The target was chitooligosaccharide deacetylase.

Target sequence: MKSSERDFVGYGKTPPNSNWPNKSKLAINFVINVEEGSEYSPLLGDKNSETGLSEVPGGRHLENQRDLAIESIYEYGSRVGFWRLTKVFEKHNIPHTFFVCALTLLQNKEICKYIKNSPNDICCHGYRWEEHYKLKKNQEEKNIKKAFDLILKLTNKHAKGWYCRYAPSENTRKLLVKNGNFLYDSDSYNDDLPFWVKVNKKKHLVIPYSLDTNDVHFKLPSGFSGSNQFYEYICDSINYLYKEGSHKPKMLNIGLHPRLIGRPGRMIAIEKIIKHIKSLDKIWICKREDIAKHWIKNF

Starting minibinder sequence: DDEDFFGKDKDGREVYVMIHGFKEDEAKVIIYVEDGRKIRFRVKDVKSMDDAKKKVKELLKNYTVDEIEEKLEPY

All structures and changes in binding were predicted computationally, and none was measured experimentally.

The first mutant combined F6L and K38V and scored about level with the starting design, which remained the running best. On the binder's first strand, Phe6 had rested against the target's helical residues Leu150 and Lys153, whereas the smaller leucine reached only Lys153. On the fourth strand, valine could not replace the hydrogen bond from Lys38 to target Gln107. Neither lost contact appeared essential in this background.

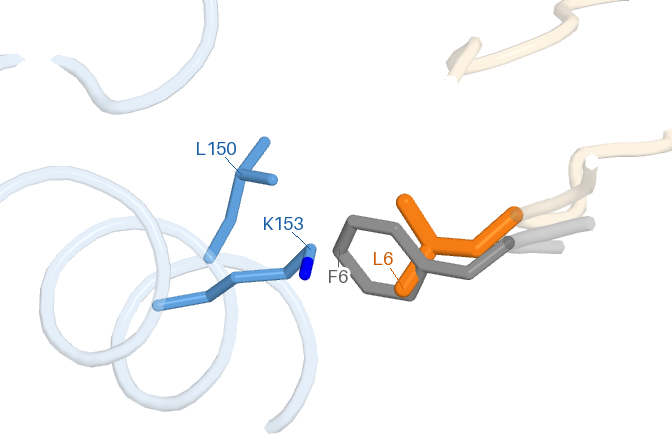
F6L beside target Leu150 and Lys153, with the old side chain in gray, the new one in orange and target residues in blue. Dashes in these pictures mark polar contacts in a single prediction; only those that persist from model to model count as bonds in the text.

D2T left predicted binding unchanged and was not kept. In the binder's N-terminal loop, Asp2 had made a backbone hydrogen bond to target Lys142, and threonine bonded to target Lys146 instead. The hydrogen bond to target Tyr127 also passed from binder Tyr16 to Asp4, suggesting an even exchange of polar contacts.

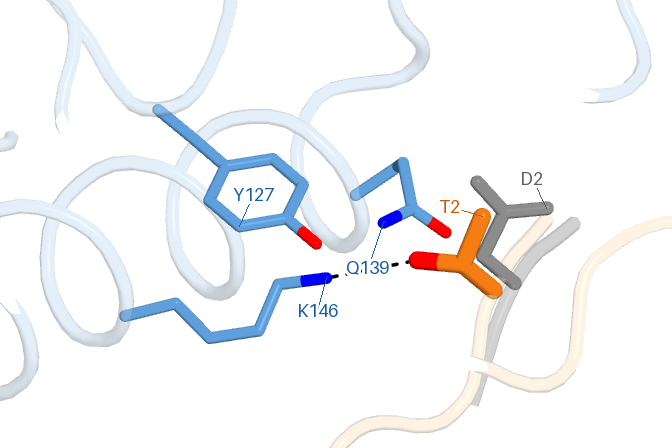
D2T with target Tyr127, Gln139 and Lys146.

Together, H20F and Y32F were predicted to improve binding, and this mutant became the running best. On the second strand, Phe20 lay against the target's loop residues Leu44 and Gly45, giving up the histidine's hydrogen bond to the Gly45 backbone. On the third, Phe32 retained the tyrosine's contacts with target Leu103 and Leu106. Binder Met18 newly met target Leu103 and Tyr127, and binder Tyr75 replaced Arg40 in bonding to the backbone of target Leu43. Less polar rings plausibly suited this leucine-rich surface, although neither edit was tested alone.

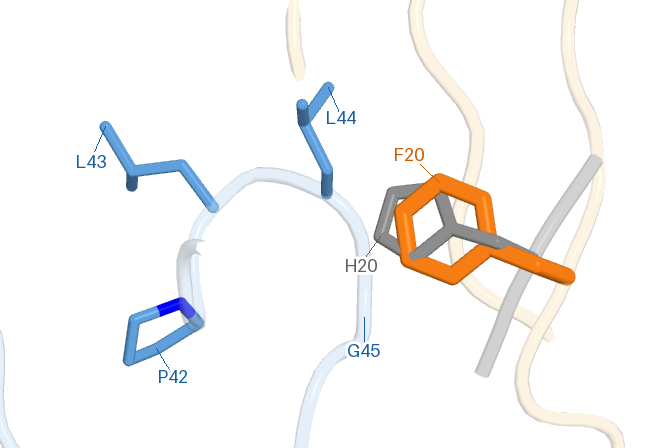
H20F with target Pro42, Leu43, Leu44 and Gly45.

Predicted affinity decreased with D2E, F6W and R40Y, and the mutant was set aside. In the running best, binder Asp2 had engaged target Gln139, Lys142 and Lys146, but the longer glutamate kept only the salt bridge to Lys146. Trp6 preserved the contacts with target Leu150 and Lys153, as Tyr40 did with target Leu43. This mutant alone could not show which edit was responsible.

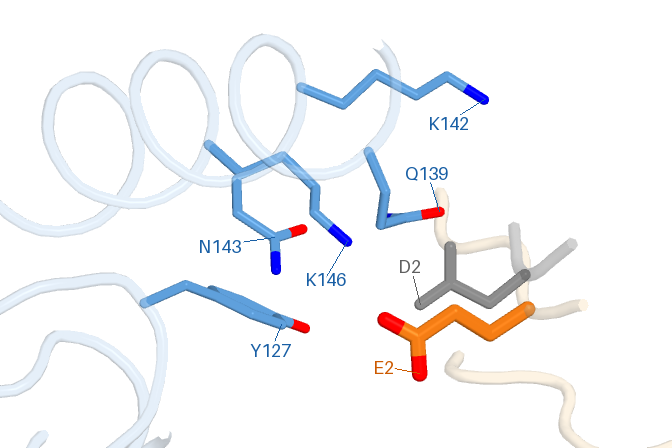
D2E with target Tyr127, Gln139, Lys142, Asn143 and Lys146.

The pair M18V and R40F scored far below the running best and was discarded. Binder Met18 had reached from the second strand to target Leu103 and Tyr127, while Arg40 on the fourth lay against target Leu43. The mutant could not be placed reliably on the target, so there were no new contacts to interpret.

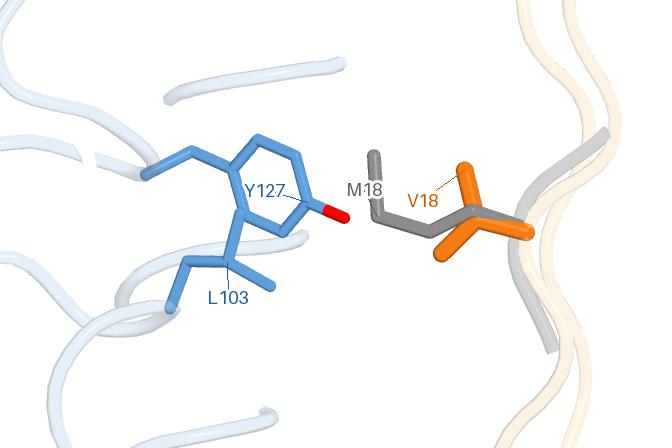
M18V with target Leu103 and Tyr127.

F6W alone made no appreciable difference to predicted binding and was not adopted. The larger ring covered target Leu150 and Lys153, as phenylalanine had. Binder Glu14 gained a salt bridge to Lys153 and Phe32 reached target Gln107, but binder Tyr16 lost touch with Leu150. These shifts may have offset one another.

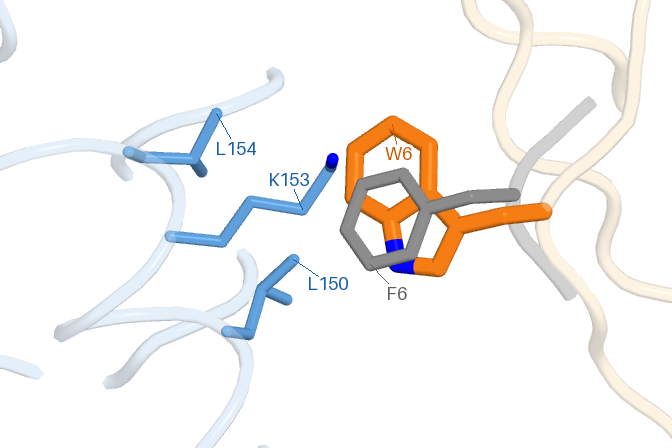
F6W with target Leu150, Lys153 and Leu154.

On its own, R40Y was disfavored by the calculation, so arginine stayed. Tyrosine still leaned on target Leu43, although binder Met18 lost contact with target Tyr127. A rigid ring may have fitted beside this target loop less well than a flexible, charged chain. The result also made R40Y a likely contributor to the earlier triple mutant's decline.

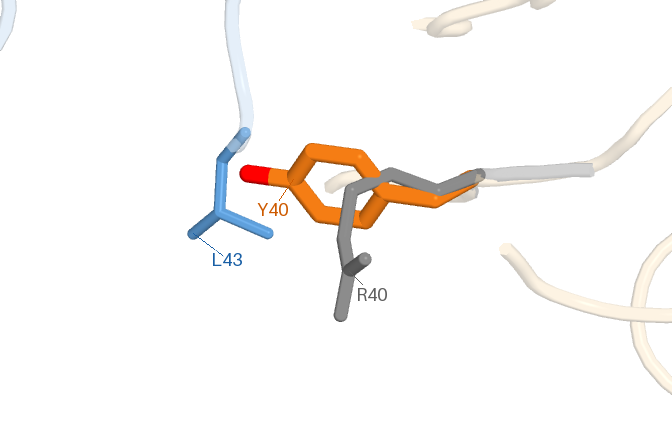
R40Y with target Leu43.

R40F was predicted to impair binding severely and was rejected. Where arginine had lain along target Leu43, no dependable model of the complex emerged with phenylalanine, leaving the structural cause unclear. This edit was sufficient to account for the large drop when it was paired with M18V, whose own effect remained unknown. The order of arginine, tyrosine and then phenylalanine suggested that binder position 40 benefited from polarity.

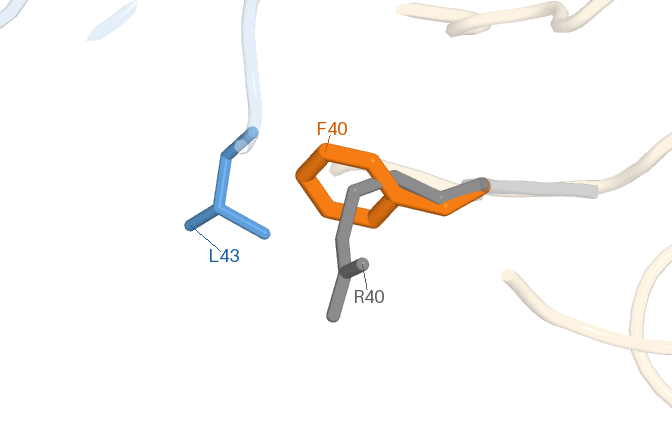
R40F with target Leu43.

With G21N, predicted affinity increased, and the edit joined H20F and Y32F in the running best. Gly21, in a binder loop, had made no persistent contact with the target. Asparagine touched target Gly45 and hydrogen-bonded to its backbone. Because glycine leaves its main chain accessible, a short amide was probably well suited to this spot.

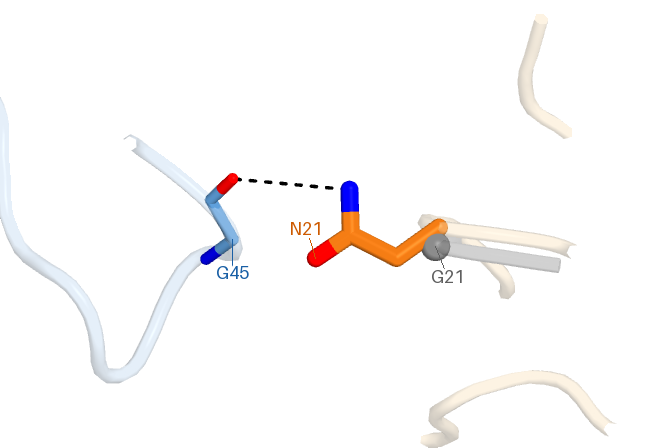
G21N with target Gly45.

F6E reduced predicted binding and was not retained. Glutamate formed a salt bridge with target Lys153 but lost the ring's contact with Leu150, and binder Asp2 and Met18 also lost contacts. Leucine had given up Leu150 without an evident penalty, albeit alongside K38V. The likelier cost was therefore placing a charge against a partly nonpolar patch, which the salt bridge did not repay.

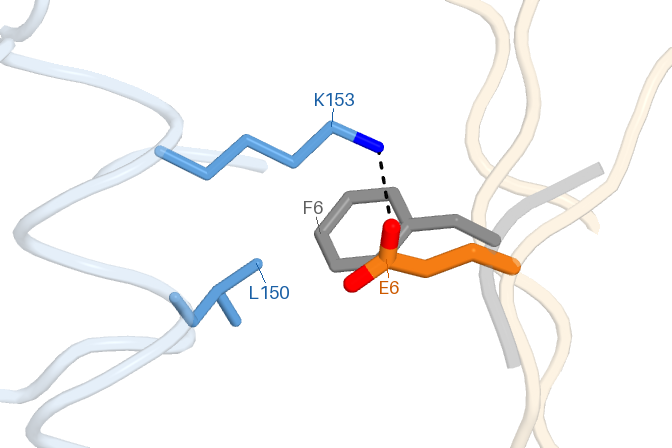
F6E with target Leu150 and Lys153.

The M18Q mutant scored below the running best, which kept its methionine. Glutamine hydrogen-bonded to target Tyr127 in place of the methionine's nonpolar contacts with that ring and with Leu103. Binder Tyr16 also parted from target Leu150, and Asp2 from target Gln139. Since glutamine and methionine are similar in length, hydrophobic character seemed to matter here.

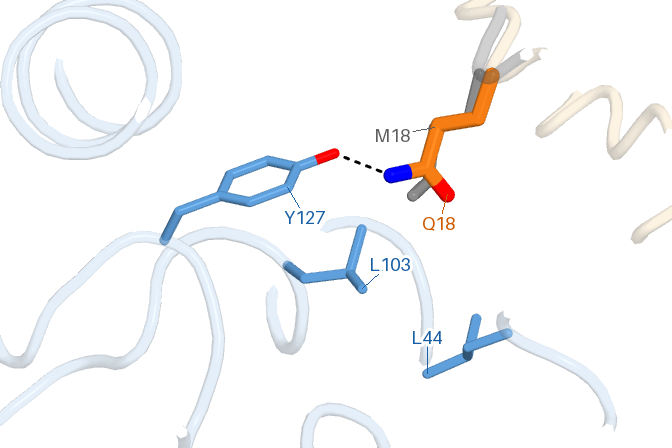
M18Q with target Leu44, Leu103 and Tyr127.

Combining F20I with Y75M sharply decreased predicted affinity, and neither was carried forward. Ile20 still touched target Leu44 but no longer reached Gly45. At the binder's C terminus, methionine lost both the tyrosine's packing against target Leu43 and its hydrogen bond to that residue's backbone, a bond that binder Arg40 took over. Poorer coverage of the target loop was a plausible cause, though the two edits could not be separated.

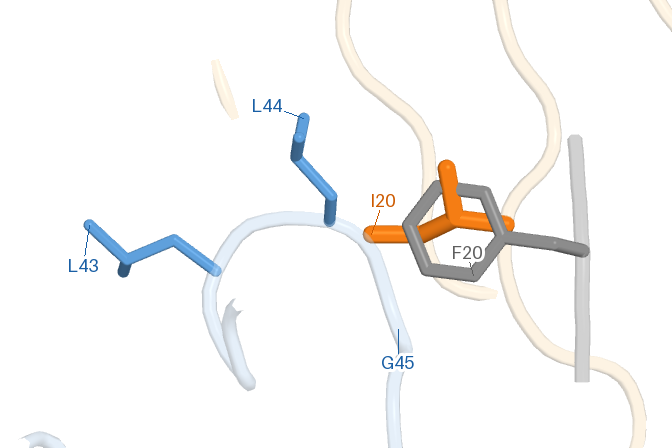
F20I with target Leu43, Leu44 and Gly45.

D2E with D4N was neutral in the calculation, and the running best stood. Glu2 kept a salt bridge to target Lys146 and traded the aspartate's bonds to target Gln139 and Lys142 for one to Tyr127. On the first strand, Asn4 replaced a salt bridge to Lys146 with hydrogen bonds to the same lysine and Tyr127. This polar region apparently accepted more than one arrangement.

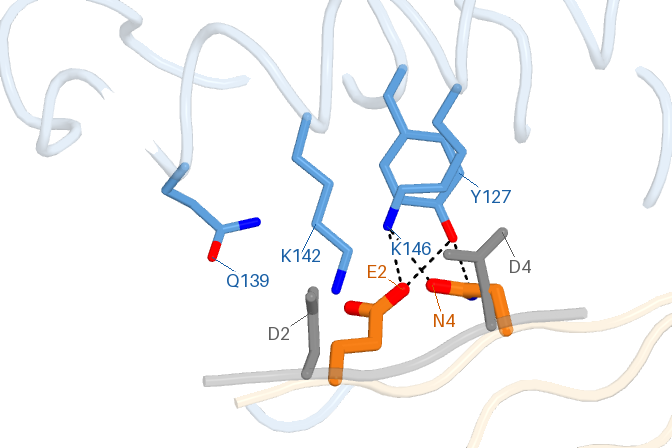
D2E and D4N with target Tyr127, Gln139, Lys142 and Lys146.

A mutant carrying F6W, T64S and L72M scored above the running best and replaced it. Trp6 kept the contacts with target Leu150 and Lys153, and again binder Glu14 paired with Lys153 while Phe32 met target Gln107. Less favorably, binder Arg40 approached the like-charged target Arg66, and Asp2 lost its bonds to target Gln139 and Lys146. Binder loop positions 64 and 72 made no lasting target contact before or after. Since F6W alone had been neutral in an earlier background, the contacts did not explain the gain, and no single edit could be credited.

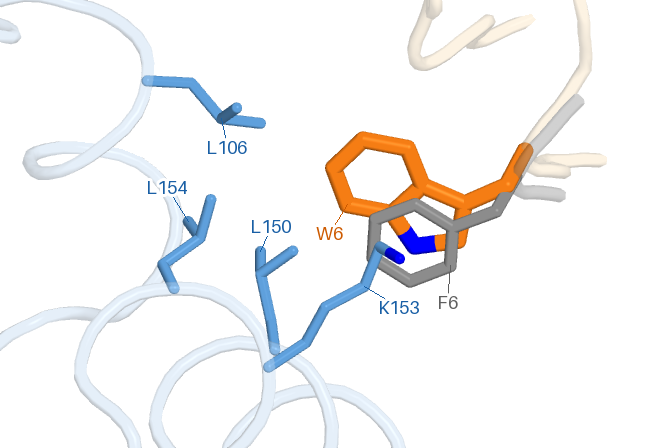
F6W with target Leu106, Leu150, Lys153 and Leu154.

After E14L, predicted binding was essentially unchanged, and the edit was not kept. On the binder's second strand, leucine only grazed target Lys153, with which glutamate had formed a salt bridge. That ion pair probably contributed little, as is common where water competes for both charges.

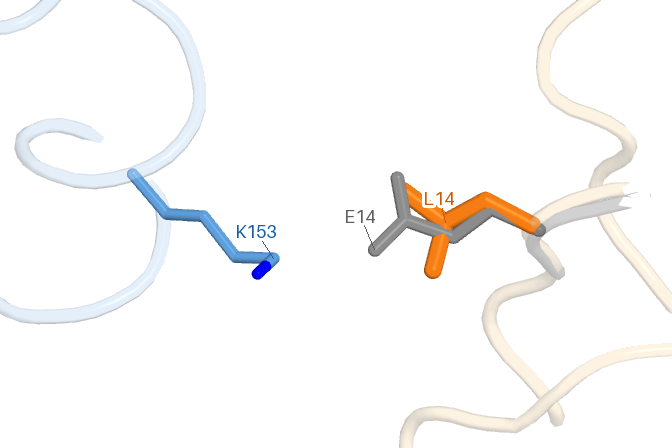
E14L with target Lys153.

The best design overall carried F6W, H20F, G21N, Y32F, T64S and L72M. Its interface was modelled with confidence, and its predicted binding was far better than that of the starting design.

Final sequence: DDEDFWGKDKDGREVYVMIFNFKEDEAKVIIFVEDGRKIRFRVKDVKSMDDAKKKVKELLKNYSVDEIEEKMEPY

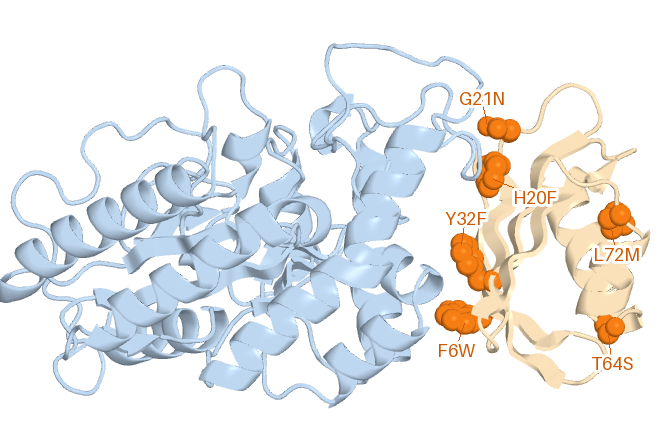
The final complex, with the target in pale blue, the binder in pale orange and side chains that differ from the start as orange spheres.

Taken together, the predictions favored a nonpolar binder face against target Leu44, Leu103, Leu106 and Tyr127, supplied by Met18 and the jointly introduced Phe20 and Phe32. Beside it, they favored side chains able to hydrogen-bond to the target loop's backbone: Asn21 to Gly45 and, less certainly, Tyr75 to Leu43. Binder position 6 suited a hydrophobic residue facing target Leu150 and Lys153, and position 40 did best with the long, flexible, charged arginine. The polar contacts of binder positions 2, 4, 14 and 38 appeared more negotiable. The calculation disfavored aromatic rings at position 40, especially phenylalanine, the joint removal of the rings at 20 and 75, and the exchange of nonpolar contact at 6 or 18 for a salt bridge or hydrogen bond.